# Side-chain changes in a minibinder against fungal LSm8

The target was the U6 snRNA-associated Sm-like protein LSm8, from fungi.

Target sequence: MSSLQGYMEQRVLLVTQDGRVLLGTLRGYDALGSLVLSHCIERIFSTDAGVEEVPLGVYVLRGDSISLVGDIDVERDRKIDWSSLHAEPIPFTKHL

Starting minibinder: MSEEIEERLKELKEKYGVDEIEILEIPAIDKNGESVLIIIRIYHNGKSKVFHFLARNVEKFIDEVEEEIKKLQ

The two are predicted to dock like this:
Amino acid sequence: MSSLQGYMEQRVLLVTQDGRVLLGTLRGYDALGSLVLSHCIERIFSTDAGVEEVPLGVYVLRGDSISLVGDIDVERDRKIDWSSLHAEPIPFTKHL
Amino acid sequence: MSEEIEERLKELKEKYGVDEIEILEIPAIDKNGESVLIIIRIYHNGKSKVFHFLARNVEKFIDEVEEEIKKLQ
């Protein structure tokens, strides 16, 4: 990650190295790359049920656990009916 | 499907001079049947955008990505 300053106060989507999907507002970060998110939710993927959104509130995440981060496109995100979507747990990301 | 998508995205990246594209493909099922949930991150001009697609057709997905890239120009 080149710079987190551009994400400050933005709604971001994060995918962790172990496949967790988090949405939150970036409130801060430190030199070690740890992030503080507010209004954080986690999206739980499973084949047994629709995606569950679990509120986490203020959440601290280690930077070395992040696989993917970026400002989320809220309009496209809103178009998906998450509660009816059955999806496999997230694998590793690919860089192109 | 995954290799075709990667090849097509690499072509778009070069065509529009996109700095980075990251993609994650997740098999999914909704009320309309089987699909692929795609999480894609496009980094261009110092800005990173992440968006979701529910894709059933590679051509349609690539067309939508191209339209989003044009918006970032």

All structures and binding outcomes here were predicted by computation, and none was measured experimentally.

## p.Phe51Lys

The change p.Phe51Lys was predicted to boost binding. On the binder's third strand, Phe51 had rested against target Asp73 and Arg76. Lysine kept both contacts and added a salt bridge to Asp73, while binder Lys49 gained one to target Asp71. A positive charge probably suited this acidic stretch better than a neutral ring. The mutant became the template, the best design so far and the basis for further changes.

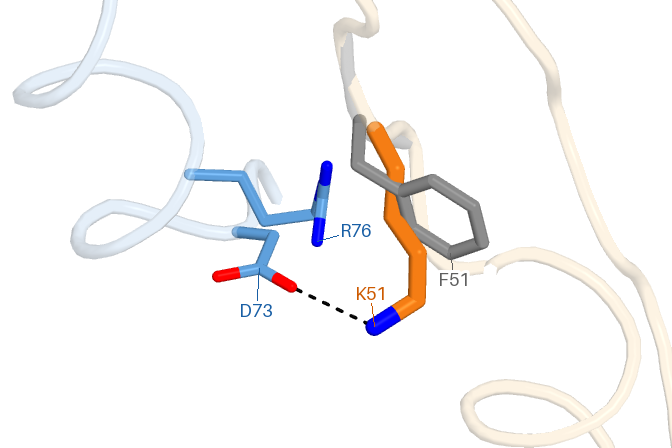
The p.Phe51Lys change beside target Asp73 and Arg76, with the old side chain gray, the new one orange and target residues blue. These views use one predicted model apiece and draw its polar contacts as dashes; the discussion ignores those that don't recur across predictions.

## p.Leu24Trp

With p.Leu24Trp, predicted affinity decreased. Leu24, on the binder's first strand, had touched target Val15. Tryptophan instead reached target Leu68, Ile90, Pro91 and Thr93, hydrogen bonding to the threonine. Binder Lys47 also gained contacts, but binder Ile26, Ser48 and Val50 lost their packing against target Phe45, Tyr7 and Leu68, respectively. The bulky ring may have made its contacts at the expense of the surrounding fit, and Leu24 was kept.

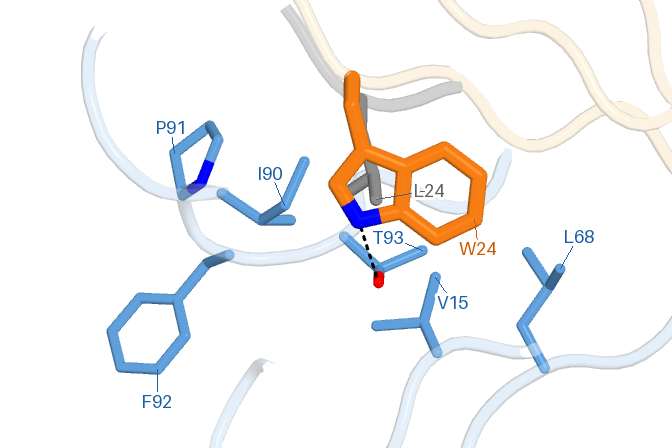
The p.Leu24Trp change among target Val15, Leu68, Ile90, Pro91 and Thr93.

## p.Leu37Val + p.Leu54Ile

The mutant p.Leu37Val + p.Leu54Ile ranked far worse and was discarded. In the template, Leu37 on the second strand met target Phe45, Trp82 and Leu85, and Leu54 on the third shared Leu85. The mutant could not be placed reliably on the target. Both replacements branch close to the backbone and may have fitted this hydrophobic patch poorly, though their effects could not be separated.

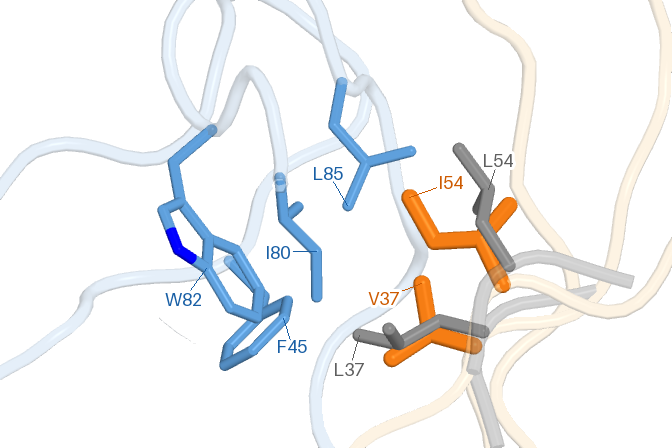
The p.Leu37Val + p.Leu54Ile changes near target Phe45, Ile80, Trp82 and Leu85.

## p.Tyr43Ile

Predicted binding was reduced by p.Tyr43Ile. Neither residue at this second-strand position touched the target consistently. Elsewhere, binder Ile23 gained target Leu96, while binder Ile26, Leu37 and Ser48 lost packing with target Phe45, Leu85 and Tyr7, respectively. Any effect was presumably indirect, and the template stayed as it was.

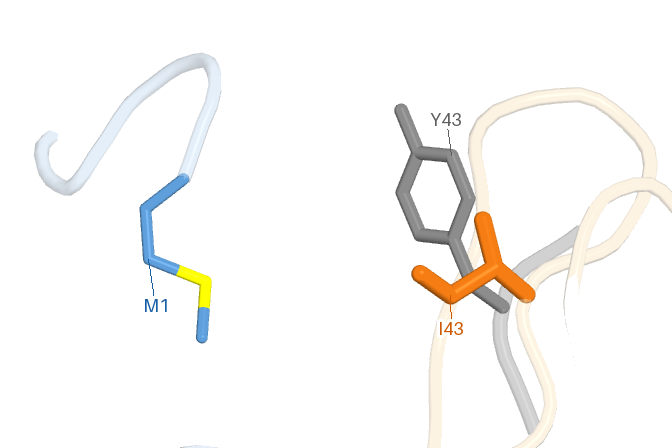
The p.Tyr43Ile change with target Met1.

## p.Ile29Val

After p.Ile29Val, predicted binding was essentially unchanged. Both residues, on the binder's first strand, made the same backbone hydrogen bond to target His86. Because that bond used main-chain atoms, trimming a methyl group probably mattered little. The change was not adopted.

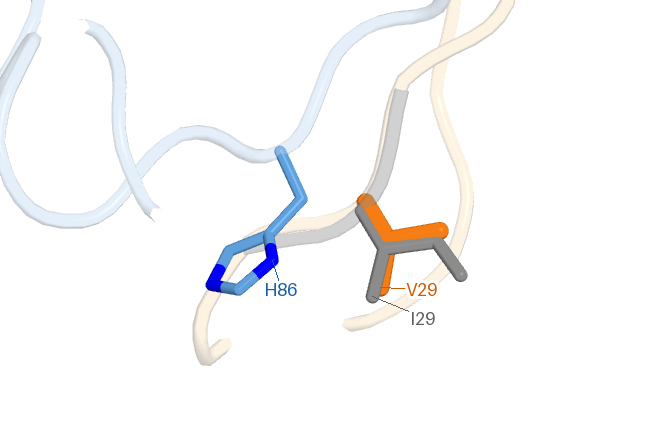
The p.Ile29Val change next to target His86.

## p.Ile26Glu + p.Pro27Arg

Together, p.Ile26Glu + p.Pro27Arg were predicted to destabilize the complex severely. On the first strand, Ile26 had nestled against target Phe45, Ala87, Glu88 and Ile90, while Pro27 lay against Glu88 and hydrogen bonded to its backbone. No trustworthy binding arrangement emerged for the mutant. Putting a carboxylate in a largely hydrophobic site could have been costly, as could losing proline's rigidity. Both changes were dropped.

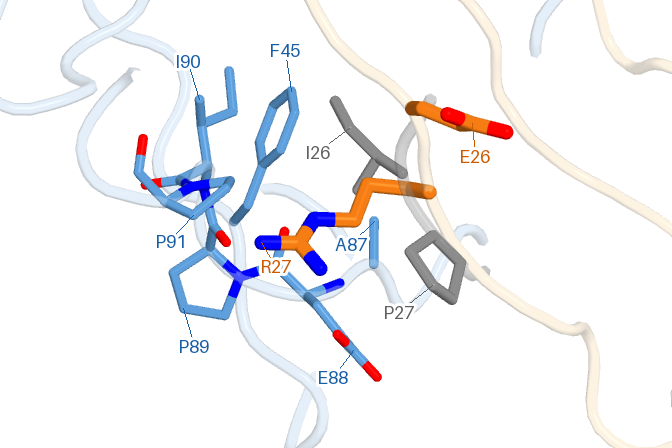
The p.Ile26Glu + p.Pro27Arg mutant laid onto the template's pose, near target Phe45, Ala87, Glu88 and Ile90.

## p.Ala28Phe + p.Glu68Arg

Predicted affinity fell steeply with p.Ala28Phe + p.Glu68Arg, leaving the binder's position uncertain. Ala28, on the first strand, had fitted against target Leu85 and Ala87. Glu68, on the binder's second helix, had formed a salt bridge with target Arg76, despite lying near the like-charged target Asp73. Phenylalanine may have been too large, or the new arginine may have repelled Arg76. The template was retained.

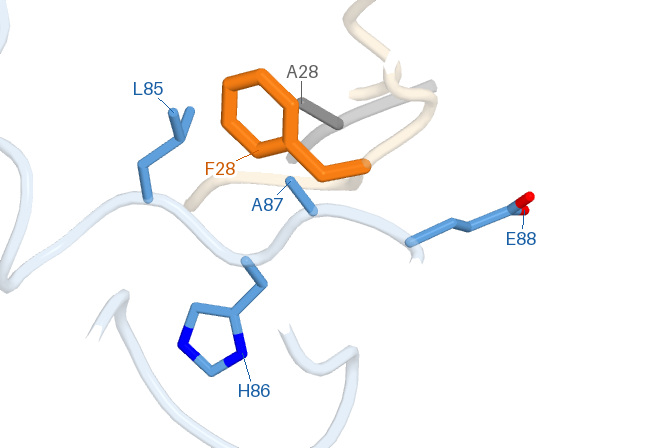
The p.Ala28Phe change in the mutant laid onto the template's pose, beside target Leu85, His86, Ala87 and Glu88.

## p.Asp30Thr

On its own, p.Asp30Thr was predicted to diminish binding greatly and was rejected. Asp30, in the loop after the binder's first strand, had leaned on target Leu85, whereas the mutant gave no dependable model of the complex. That modest contact did not explain so large a loss. Aspartate often supports tight turns, so the loop's shape may have been at stake.

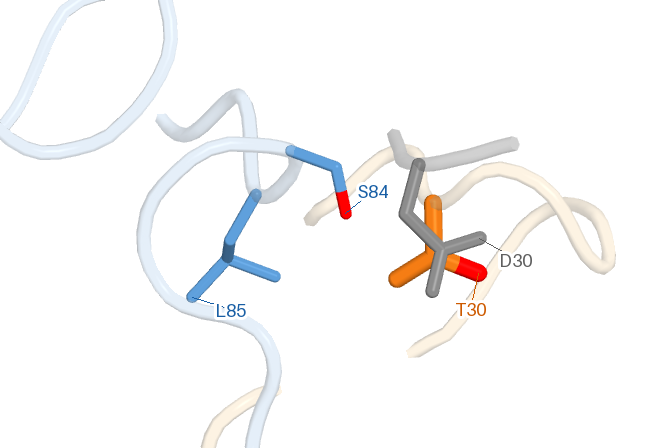
The p.Asp30Thr change near target Ser84 and Leu85.

## p.Lys51Arg

The mutant p.Lys51Arg ranked worse than the template. Arginine still touched target Asp73 and Arg76, but its salt bridge went to target Asp71, whose backbone it also hydrogen bonded, in place of Asp73. Its charge sat close to that of Arg76, and binder Val50 lost its backbone bond to Asp73. Positive charge alone was apparently insufficient, with its placement mattering too. Lys51 stayed.

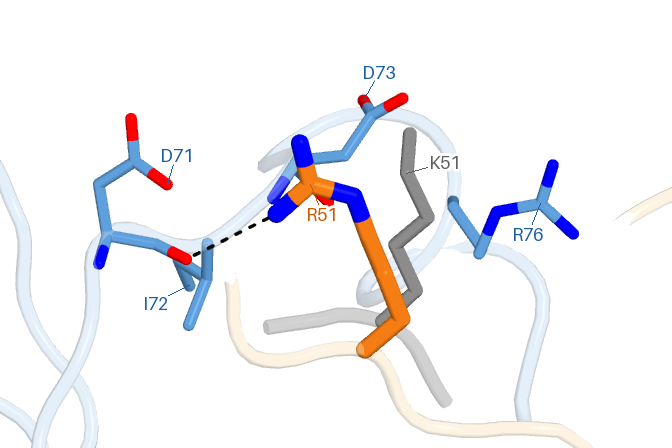
The p.Lys51Arg change beside target Asp71, Ile72, Asp73 and Arg76.

## p.Ile26Pro + p.Lys51Tyr

Combining p.Ile26Pro + p.Lys51Tyr sharply reduced predicted binding, and no convincing complex was obtained. The changes replaced the isoleucine lying between target Phe45 and Ile90 and the lysine paired with target Asp73. Proline lacks a backbone NH and can distort a strand, while neutral tyrosine cannot form a salt bridge. Either could have contributed, and neither was kept.

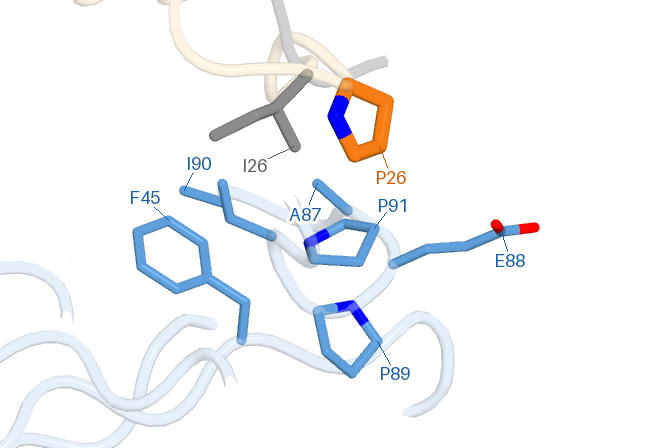
The p.Ile26Pro change near target Phe45, Ala87, Glu88 and Ile90.

## p.Val50Ala + p.Glu68Asp

The pair p.Val50Ala + p.Glu68Asp ranked far below the template and was set aside. Val50, on the third strand, had covered target Leu13, Leu68 and Gly70, with backbone bonds to target Asp71 and Asp73. The mutant's placement was too uncertain to assign contacts. Alanine would fill less space and favors strands less, while the shorter aspartate at binder position 68 might not reach target Arg76.

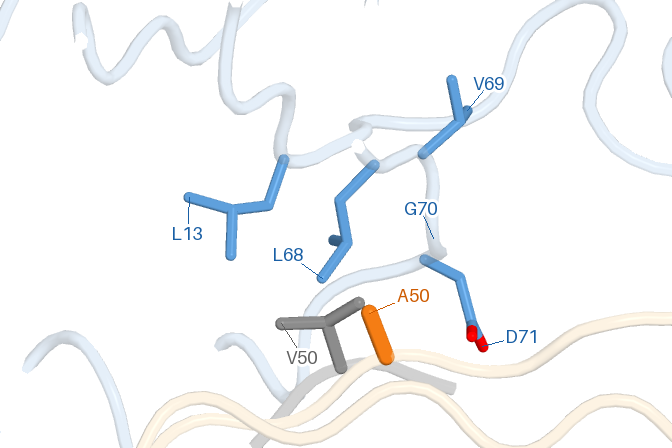
The p.Val50Ala change facing target Leu13, Leu68, Gly70 and Asp71.

## p.Ile26Val

Predicted affinity held about level with p.Ile26Val. Valine kept target Glu88 and Ile90, gave up Phe45 and Ala87, and picked up Pro91. Binder Lys10 and Ile23 also reached target Leu96. The site thus seemed to tolerate a slightly smaller branched hydrophobic residue, but without an advantage the template kept Ile26.

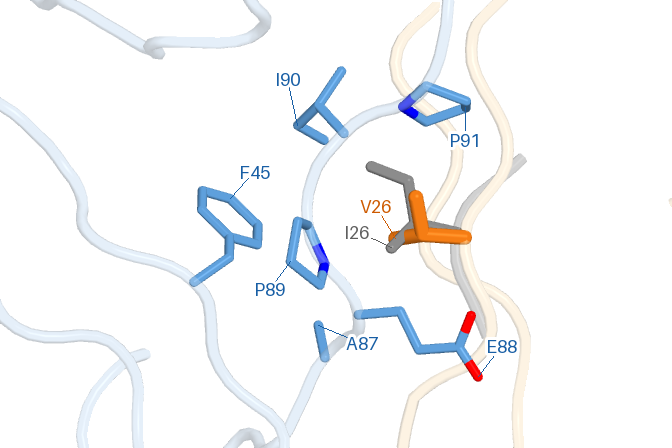
The p.Ile26Val change among target Phe45, Ala87, Glu88, Ile90 and Pro91.

## p.Tyr43Phe + p.Phe53Ile

Predicted binding declined with p.Tyr43Phe + p.Phe53Ile. Binder position 43 still had no consistent partner, and Ile53, on the third strand, touched target Arg76 as Phe53 had. Binder Leu24 gained target Phe92, while binder Ser48 lost packing with target Tyr7. An aromatic face may suit arginine better than an aliphatic chain does, but this pair did not isolate that effect. Neither change was carried forward.

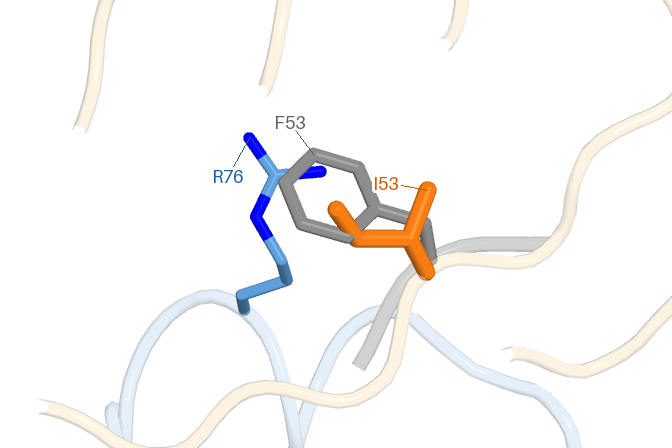
The p.Phe53Ile change against target Arg76.

## p.Lys49Arg + p.Val50Leu

The changes p.Lys49Arg + p.Val50Leu were predicted to destabilize the complex. On the third strand, Arg49 lost the contact and salt bridge that lysine had made with target Asp71. Leu50 kept target Leu68 and Gly70, but lost Leu13 and the backbone bonds to Asp71 and Asp73. Despite new contacts with the target's C-terminal tail, the two longer side chains appeared to loosen the strand pairing, and the template stood.

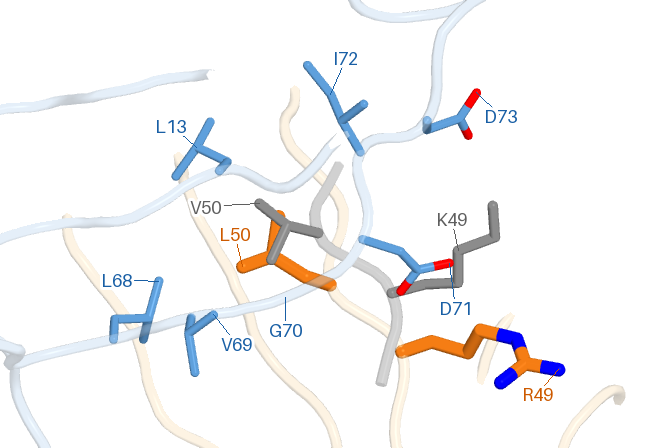
The p.Lys49Arg + p.Val50Leu changes along target Leu13, Leu68, Gly70, Asp71 and Asp73.

## p.Leu9Phe + p.Ile23Met

With p.Leu9Phe + p.Ile23Met, predicted affinity increased greatly, and this mutant became the template. Position 9 lay in the binder's first helix and position 23 in its first strand. Both had touched target Leu96 in the starting design, but neither had a steady target contact immediately before or after these changes.

Elsewhere, binder Ile39 gained target Leu13, and binder Lys47 gained packing with target Tyr7 and a hydrogen bond to the backbone of target Gly6. Binder Asp30 lost target Leu85, and binder Ser48 lost packing and a hydrogen bond with Tyr7. These shifts did not clearly explain the gain, which may have come from repacking inside the binder.

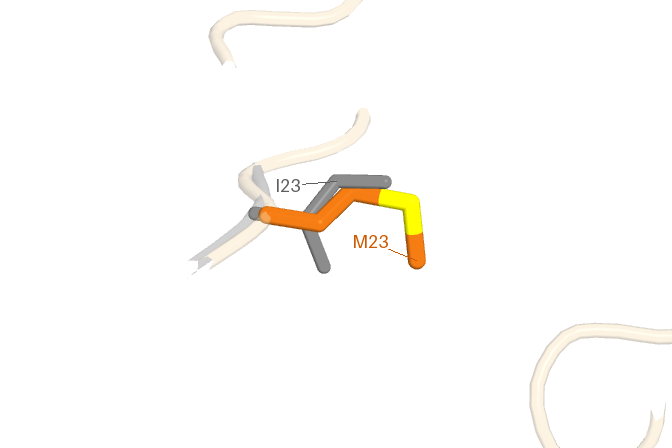
The p.Ile23Met change, with no target residue close enough to be drawn.

## p.Ala28Asp

The single change p.Ala28Asp was predicted to diminish binding drastically, and no credible binding mode was found. Alanine's methyl group had sat against target Leu85 and Ala87, where aspartate would add both bulk and charge. Taken with the earlier mutant containing Phe28, this suggested a tight, nonpolar site. Ala28 was retained.

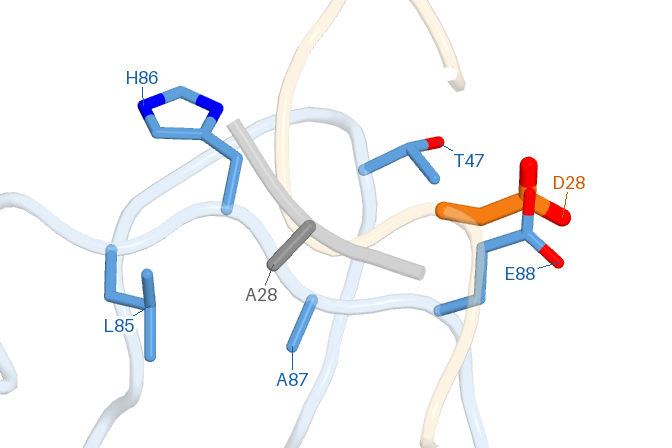
The p.Ala28Asp mutant laid onto the template's pose, near target Thr47, Leu85, His86, Ala87 and Glu88.

## p.Glu22Gln + p.Glu34Pro

The mutant p.Glu22Gln + p.Glu34Pro ranked about level with the template and did not replace it. Glu22, on the first strand, had only grazed target Ser67 and Leu68. Glutamine hydrogen bonded to the Ser67 backbone and settled against Leu68. Binder position 34, on the second strand, had no lasting target contact either way, and binder Ile39 lost target Leu13. The small gains and losses may have canceled.

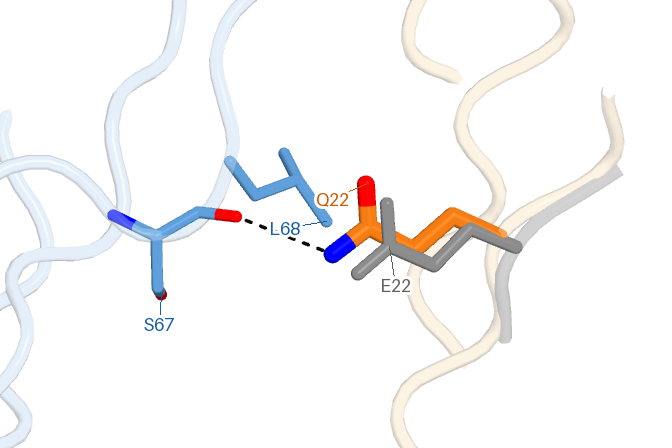
The p.Glu22Gln change beside target Ser67 and Leu68.

## p.Tyr43Glu + p.His52Val

Predicted binding was improved by p.Tyr43Glu + p.His52Val, and both changes were adopted. Glu43, like tyrosine, made no steady target contact. On the third strand, His52 had touched target Leu13, Ile80 and Trp82 and hydrogen bonded with target Arg76 and Asp77. Valine kept only Ile80 and Trp82. Binder Ile39 also lost Leu13, and binder Lys47 lost its salt bridge to target Asp71.

These losses did not account for the improvement. Valine's preference for strands and hydrophobic neighbors may have helped, but neither change was tested alone.

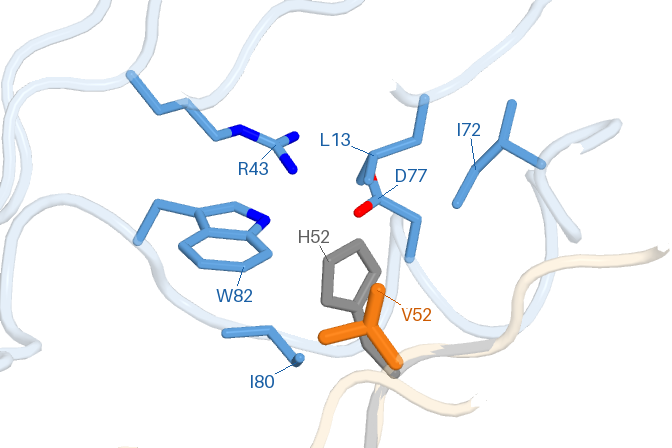
The p.Tyr43Glu + p.His52Val mutant at position 52, near target Leu13, Asp77, Ile80 and Trp82.

## The resulting design

The best design carried p.Leu9Phe + p.Ile23Met + p.Tyr43Glu + p.Phe51Lys + p.His52Val. It ranked far better than the starting minibinder, and its interface was predicted with confidence.

Final sequence: MSEEIEERFKELKEKYGVDEIEMLEIPAIDKNGESVLIIIRIEHNGKSKVKVFLARNVEKFIDEVEEEIKKLQ

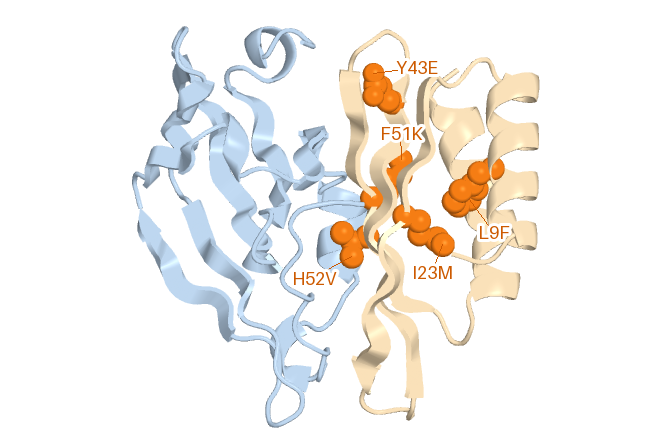
The whole final complex, with the target pale blue, the binder pale orange and side chains that differ from the start as orange spheres.

## What the predictions favored for LSm8

The predictions favored two stretches of backbone pairing: binder Pro27 and Ile29 with target Glu88 and His86, and binder Ser48 and Val50 with target Asp71 and Asp73. Between them lay hydrophobic side chains of modest size. Binder Leu24 met target Val15 and Ile90, position 26 accepted isoleucine or valine, and small Ala28 fitted against target Leu85 and Ala87. Binder Leu37, Val52 and Leu54 covered the patch of target Phe45, Ile80, Trp82 and Leu85, while binder Val50 covered target Leu13 and Leu68.

At the charged edge, the favored design paired binder Lys49 with target Asp71 and binder Lys51 with target Asp73, and set binder Glu68 and Phe53 against target Arg76. Away from direct contact, it combined Phe9 with Met23 and carried Glu43, although their individual contributions remained unknown.

On the binder, the predictions argued against tryptophan at 24, aspartate at 28, threonine at 30, isoleucine at 43 and arginine at 51. Evidence from paired changes also cautioned against charge or proline at 26, bulk at 28, reshaping Leu37 and Leu54, and resizing Val50. Overall, they favored preserving the strand pairing and close hydrophobic fit over simply adding contacts.